# Fitting a nanobody to an HPt domain

The binder, a nanobody, covers a helical surface on an HPt domain-containing protein from Alteromonadaceae. On this surface, leucine, valine, methionine and phenylalanine side chains lie among serines, glutamates and a lysine.

Target sequence: MNDFPVLDKETALSRLANNHSLYNKVLVMFTEQAGEMLTMLEALPQDQIADQHLALHSLKGSAGEVGATRLFYTLQQIDQTLKTAPEHVTADQIEDVIAEIRRILNITAPGNPAA

Starting binder: DVQLVESGGGLVNPGGSLRLSCAASGRNIGFQITGWFRQAPGKEREFVVAITGRGRTNDAVSLEGRFTISRDNAKNTVYLQINSLRPEDTAVYYCASSNNIIGFFTGRPEDWAYWGQGTLVTVSS

All structures and binding effects here are computed, not measured, and may be mistaken. Numbering is sequential along each chain and follows no antibody scheme. Residues belong to the binder unless identified as the target's.

## CDR1 and the CDR3 loop

Weaker or stronger: the binder with Arg27→Met + Phe105→Ile? Arg27 in CDR1 touches target Leu54, while Phe105 in CDR3 covers target Leu22, Lys25, Val26 and Met29.

Result: Weaker than the starting design, by prediction. Both replacements keep those partners, and Arg54 and Asn100 gain contacts with target Glu32 and Glu65, respectively. Isoleucine may cover the patch less fully than a ring, though either substitution could be responsible.

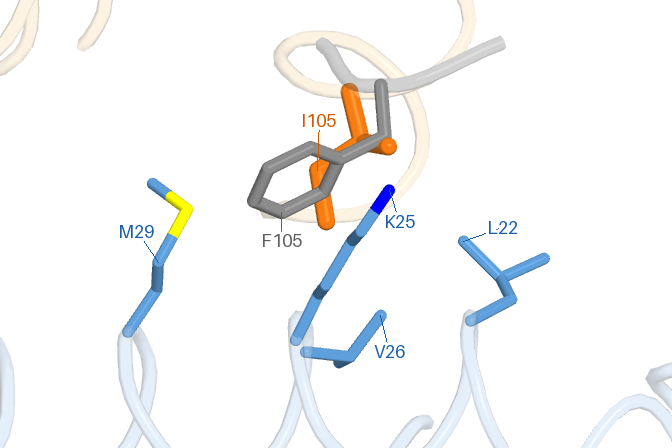
Phe105→Ile, with the old side chain gray, the new one orange, and target Leu22, Lys25, Val26 and Met29 blue. Dashes in these pictures mark polar contacts in a single prediction; a bond that most other predictions lack is treated as absent in the text.

Suppose Phe31→Tyr + Phe105→Glu are introduced. Phe31 in CDR1 rests against target Ala55, and Phe105 against the largely nonpolar patch around target Val26. What happens to binding?

Result: It is predicted to weaken greatly, and the binder has no reliable placement. Burying a carboxylate against nonpolar side chains is probably costly, although Tyr31 may contribute.

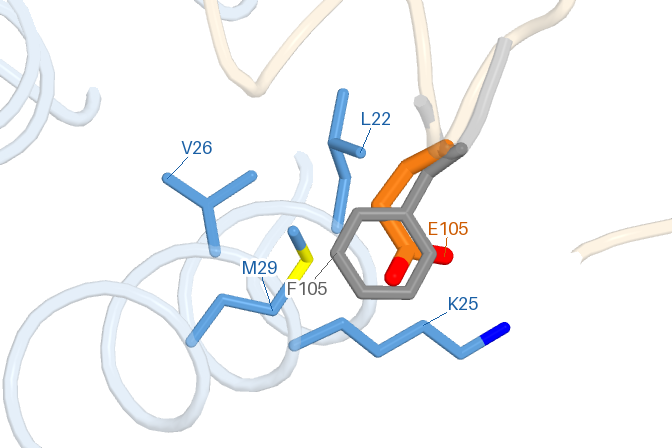
Phe105→Glu beside target Leu22, Lys25, Val26 and Met29.

Is binding lost with Ile29→Leu + Gly103→Pro? Neither Ile29 in CDR1 nor Gly103 in CDR3 touches the target consistently.

Result: No, predicted binding improves, and this becomes the best design so far. Pro103 grazes target Glu65, which Asn100 now also contacts, while Leu29 has no steady partner. Proline restricts the backbone and may hold the loop in a useful shape, but its effect is not isolated.

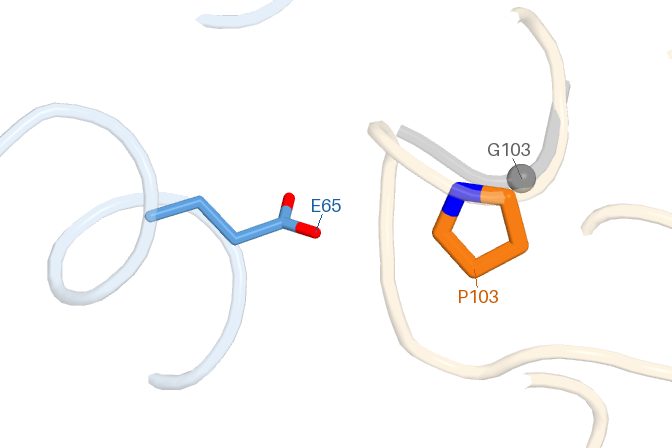
Gly103→Pro near target Glu65.

## The hydrophobic patch

Weaker or stronger: the binder with Ile101→Val + Phe105→Arg? Ile101 in CDR3 nestles among target Val26, Met29, Phe30 and Ser62, and its backbone hydrogen-bonds to target Glu65. Phe105 shares the first two partners.

Result: Far weaker than the best design so far, as modelled, with no dependable bound arrangement. Shortening one hydrophobic side chain and putting a charge in place of another probably spoils the packing.

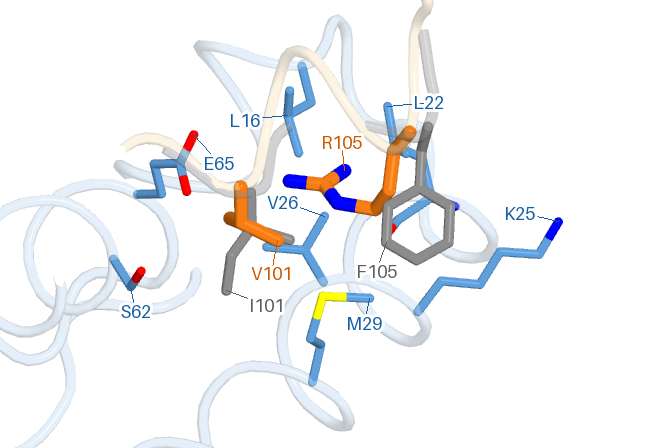
Ile101→Val + Phe105→Arg overlaid on the earlier design's pose, with target residues including Leu22, Val26, Met29 and Glu65.

Suppose Ile101→Leu + Phe105→Leu replace the same two residues over target Val26 and Met29. How does binding respond?

Result: It is expected to weaken. Both leucines keep their predecessors' partners, but Thr52 loses target Met29. Shape apparently matters here as well as hydrophobicity.

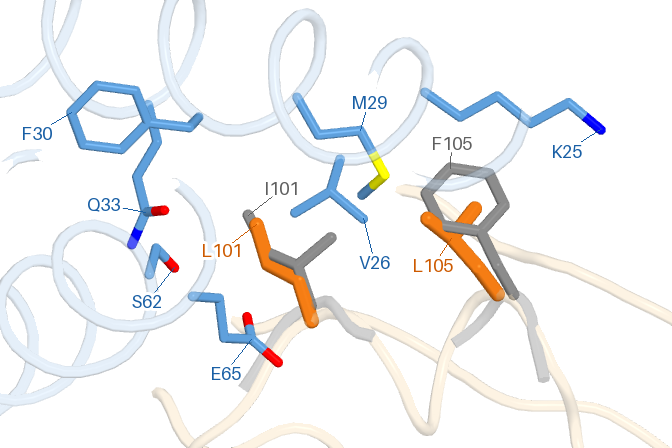
Ile101→Leu + Phe105→Leu among target residues including Val26, Met29, Phe30 and Ser62.

## CDR2 and CDR1 contacts

Is binding lost with Thr52→Ile + Arg56→His? Both original CDR2 residues touch target Met29, and Arg56 forms a salt bridge with target Glu32.

Result: Yes, predicted binding declines sharply. Both positions still reach target Met29, but His56 offers a hydrogen bond in place of the salt bridge. The binder shifts, parting Phe31 from target Ala55 and Phe104 from target Met29. The lost charge pair, the bulkier Ile52 or both could be responsible.

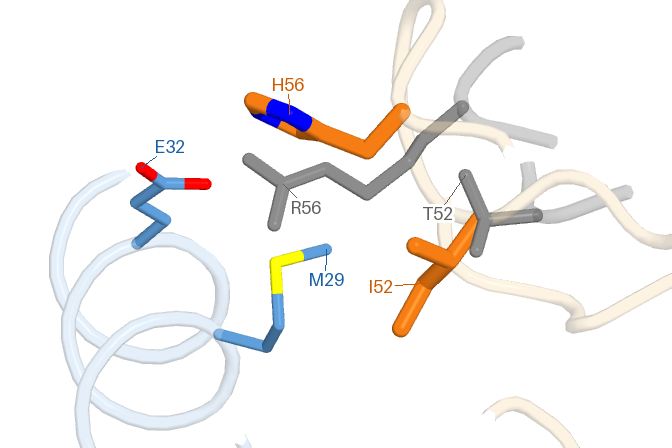
Thr52→Ile + Arg56→His beside target Met29 and Glu32.

Weaker or stronger: the binder with Asn28→Tyr? Asn28 in CDR1 only brushes target Leu54.

Result: Neither, by prediction, so Asn28 stays. Tyr28 finds no steady contact, which suggests that its ring has little to work with here.

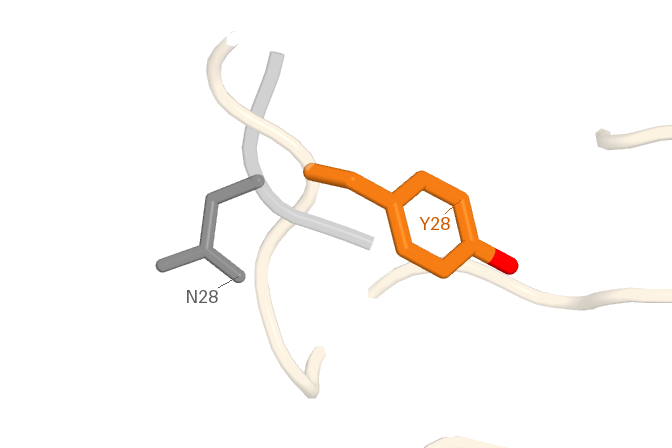
Asn28→Tyr, with no target residue close enough to draw.

## Along CDR3

Suppose Phe105→Leu alone replaces the ring lying across target Leu22, Lys25, Val26 and Met29. What happens to binding?

Result: It is predicted to fall steeply, and no convincing complex forms. The patch seems to favor a broad, flat side chain. The contacts do not explain why the loss is milder alongside Ile101→Leu.

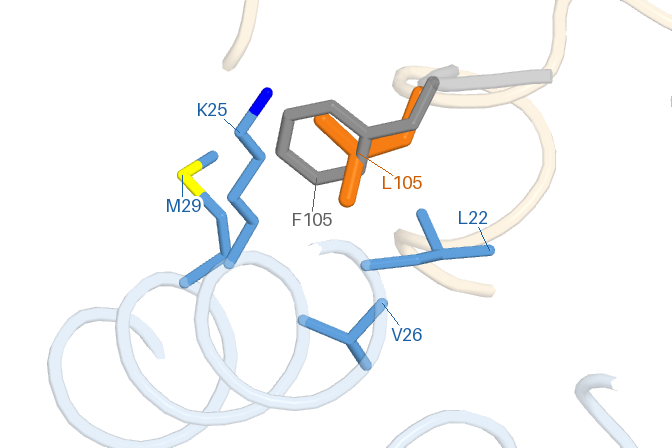
Phe105→Leu with target Leu22, Lys25, Val26 and Met29.

Is binding lost with Ile102→Met + Phe104→Leu? Ile102 touches target Leu16, Val26 and Glu65, with a backbone hydrogen bond to the last. Phe104 leans on target Met29.

Result: Yes, computed binding drops greatly, and the binder's position becomes uncertain. Methionine's flexibility may be costly at 102, as may losing the ring at 104, since aromatic rings pair well with methionine sulfur.

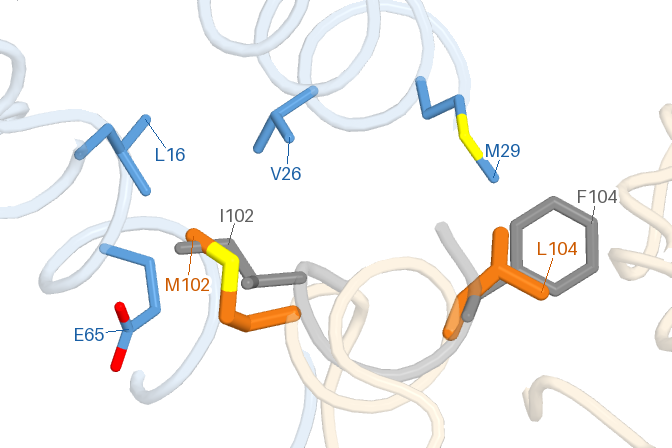
Ile102→Met + Phe104→Leu near target Leu16, Val26, Met29 and Glu65.

Weaker or stronger: the binder with Pro103→Ile + Phe104→Asn? Pro103 skims target Glu65, and Phe104 lies against target Met29.

Result: Much weaker in the prediction, with no trustworthy placement. The variant removes both a backbone restraint and a nonpolar ring, and either could matter.

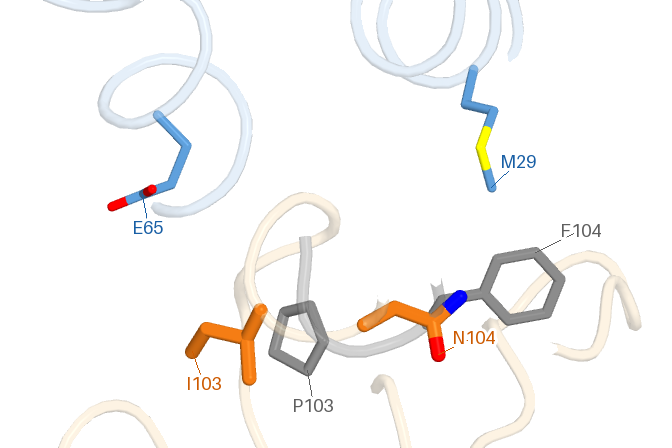
Pro103→Ile + Phe104→Asn beside target Met29 and Glu65.

Suppose Ile101→Leu + Ile102→Leu are introduced. Both isoleucines touch target Val26 and hydrogen-bond through their backbones to target Glu65. What becomes of binding?

Result: It is expected to weaken. The hydrogen bonds survive and Leu101 keeps the same neighbors, but Leu102 trades packing against target Val26 and Glu65 for target Leu22. Moving the side-chain branch away from the backbone may loosen the fit.

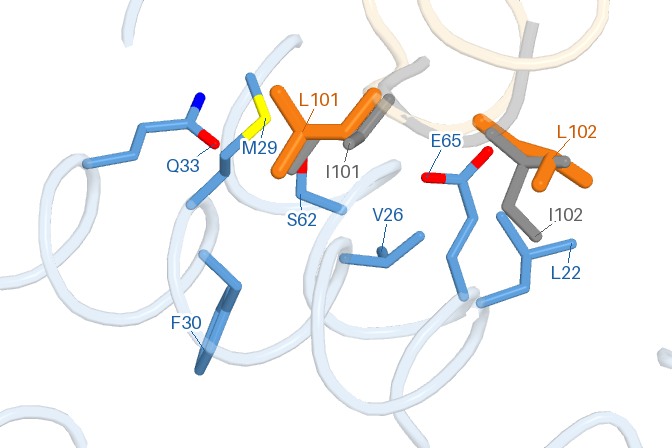
Ile101→Leu + Ile102→Leu among target residues including Leu22, Val26, Met29 and Glu65.

## Acidic and nonpolar neighbors

Is binding lost with Arg54→Gln? Arg54 in CDR2 forms a salt bridge with target Glu36.

Result: No, predicted binding is roughly preserved, and Arg54 stays. Gln54 still touches the glutamate and hydrogen-bonds to it, so the charge appears dispensable.

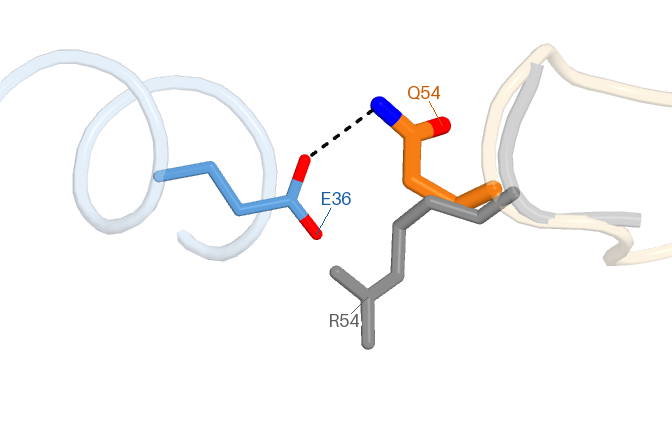
Arg54→Gln beside target Glu36.

Weaker or stronger: the binder with Ile102→Tyr? Ile102 sits against target Leu16, Val26 and Glu65.

Result: Far weaker, as computed, and the binder cannot be placed with confidence. The loop in this design may be unable to accommodate the larger ring.

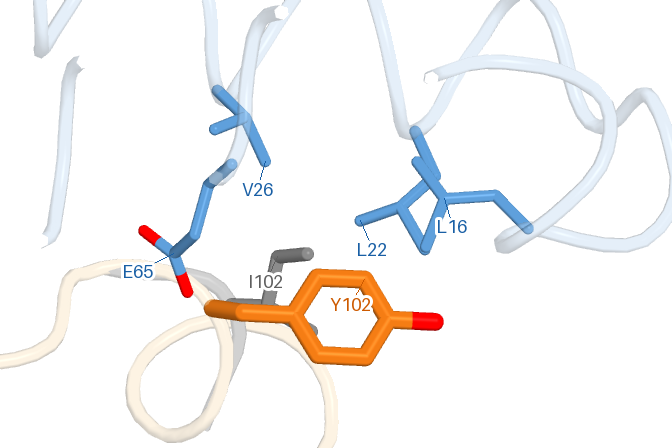
Ile102→Tyr overlaid on the earlier design's pose, with target Leu16, Leu22, Val26 and Glu65.

Suppose Arg54→Gly removes the side chain that pairs with target Glu36. What happens to binding?

Result: Little change is predicted, and Arg54 again stays. Gly54 makes no lasting contact. The salt bridge may be worth little because water competes for both charges.

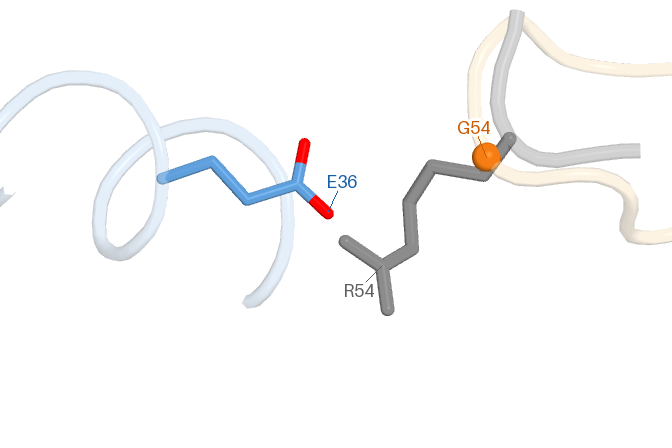
Arg54→Gly near target Glu36.

Is binding lost with Phe105→Tyr? Phe105 spans target Leu22, Lys25, Val26 and Met29.

Result: Yes, modelled binding declines greatly. Tyr105 touches the same residues, so the contacts do not explain the loss. Its hydroxyl may give up water without finding a hydrogen-bond partner.

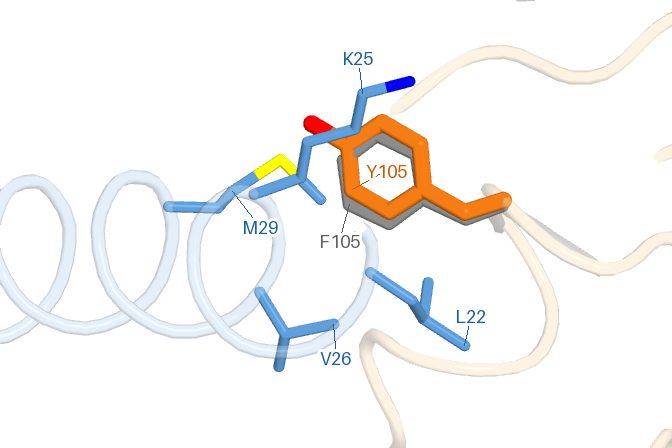
Phe105→Tyr against target Leu22, Lys25, Val26 and Met29.

## The loop around target Glu65

Weaker or stronger: the binder with Asn100→Leu? Asn100 in CDR3 rests against target Glu65.

Result: Stronger, by prediction, and Leu100 joins Leu29 and Pro103 in the best design so far. It keeps the glutamate contact and also reaches target Gly61. Glycine leaves the helix backbone exposed, which may suit a nonpolar neighbor.

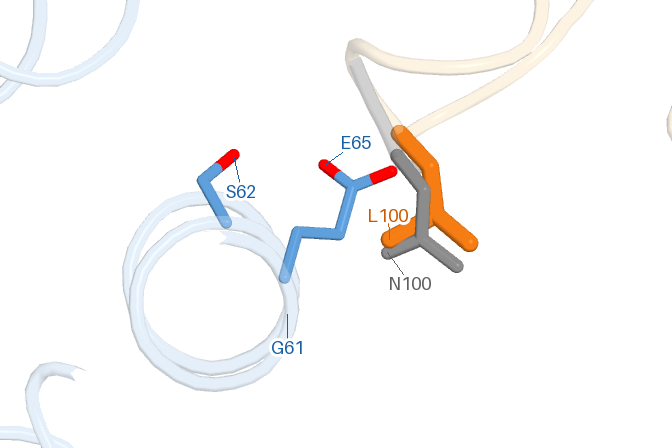
Asn100→Leu beside target Gly61, Ser62 and Glu65.

Suppose Pro103→Asp replaces the proline that lightly touches target Glu65. How does binding respond?

Result: It is predicted to weaken. Asp103 has no steady partner, although Ile102 gains target Leu22. A looser backbone or repulsion from the glutamate could explain the decline.

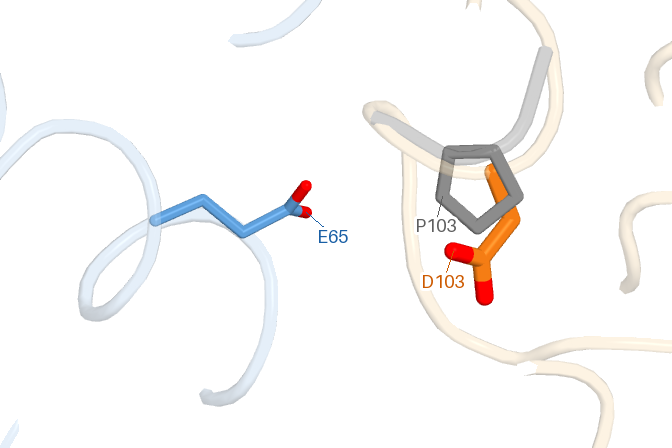
Pro103→Asp near target Glu65.

Is binding lost with Leu29→Ile + Ile102→Tyr? Leu29 just reaches target Leu54, while Ile102 contacts target Leu16, Val26 and Glu65.

Result: No, predicted binding improves, and both substitutions are kept. Ile29 still grazes target Leu54. Tyr102 lies against target Leu16 and Leu22 and retains the backbone hydrogen bond to target Glu65. Gln32 gains hydrogen bonds to the side chain and backbone of target Ser58, while Asn99 loses its backbone bond to that serine. Thr106 gains target Leu22, and Leu100 leaves target Gly61.

The same tyrosine is strongly disfavored alongside Leu29 and Asn100. Leu100, the restored Ile29 or both may let the loops settle differently around it.

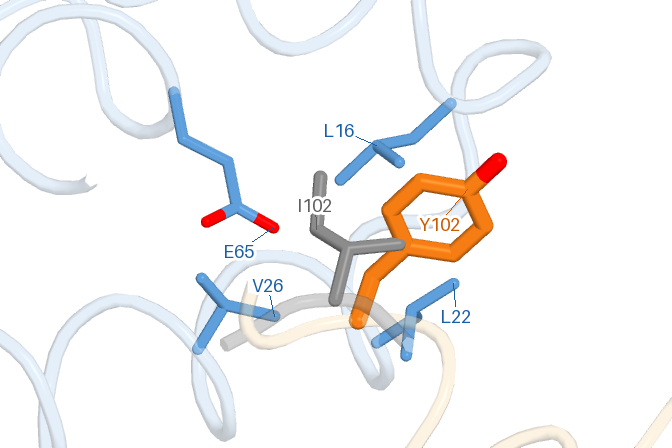
Ile102→Tyr among target Leu16, Leu22, Val26 and Glu65.

Weaker or stronger: the binder with Phe104→Tyr + Thr106→Pro? In CDR3, Phe104 touches target Met29 and Thr106 touches target Leu22.

Result: Far weaker, as modelled, with no well-defined complex. The hydroxyl may be unwelcome near methionine, or proline may distort the loop.

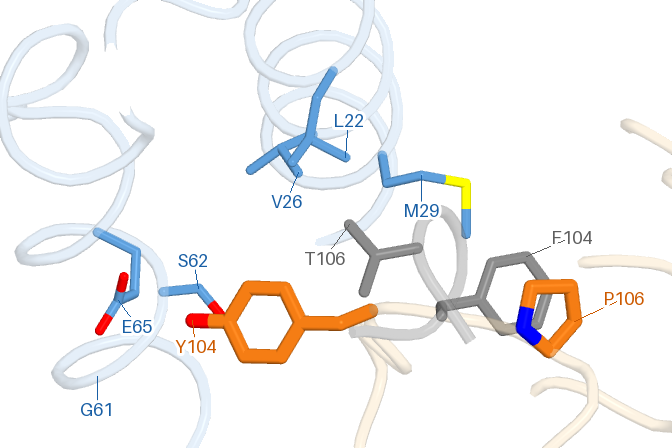
Phe104→Tyr + Thr106→Pro with target residues including Leu22, Val26 and Met29.

## The whole interface

The best design overall carries Asn100→Leu + Ile102→Tyr + Gly103→Pro, with position 29 back to isoleucine. Its predicted binding is far better than the starting design's, and its interface is modelled with confidence.

Final binder: DVQLVESGGGLVNPGGSLRLSCAASGRNIGFQITGWFRQAPGKEREFVVAITGRGRTNDAVSLEGRFTISRDNAKNTVYLQINSLRPEDTAVYYCASSNLIYPFFTGRPEDWAYWGQGTLVTVSS

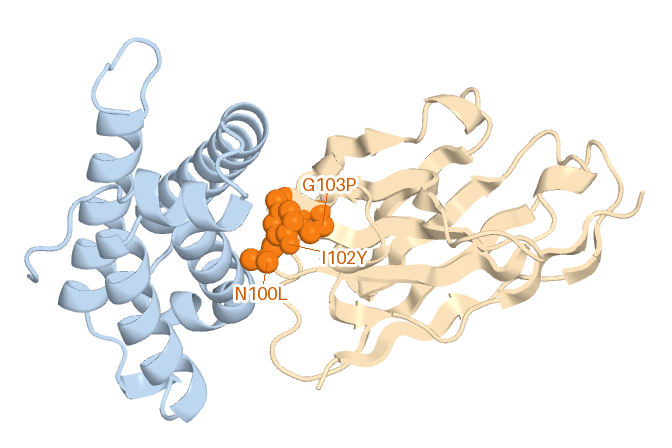
The final complex, with the target pale blue, the binder pale orange and side chains that differ from the start as orange spheres.

The predictions favor a hydrophobic CDR3 fitted closely over target Leu16, Leu22, Val26 and Met29, with backbone hydrogen bonds from positions 101 and 102 to target Glu65. The clearest preference is for phenylalanine at 105, where even leucine or tyrosine alone is very costly. Ile101 and Phe104 also look worth keeping, though they are tested only in paired substitutions. Nonpolar leucine suits 100, rigid proline suits 103, and tyrosine suits 102 in the company of Ile29 and Leu100.

Around this core, the predictions favor keeping Thr52 and the salt bridge from Arg56 to target Glu32, also tested only together. Gln32 supplies hydrogen bonds to target Ser58, while positions 28 and 54 tolerate the changes tried. They disfavor charged, polar or smaller side chains at 105 and aspartate at 103, and they caution against treating hydrophobic residues as interchangeable along CDR3.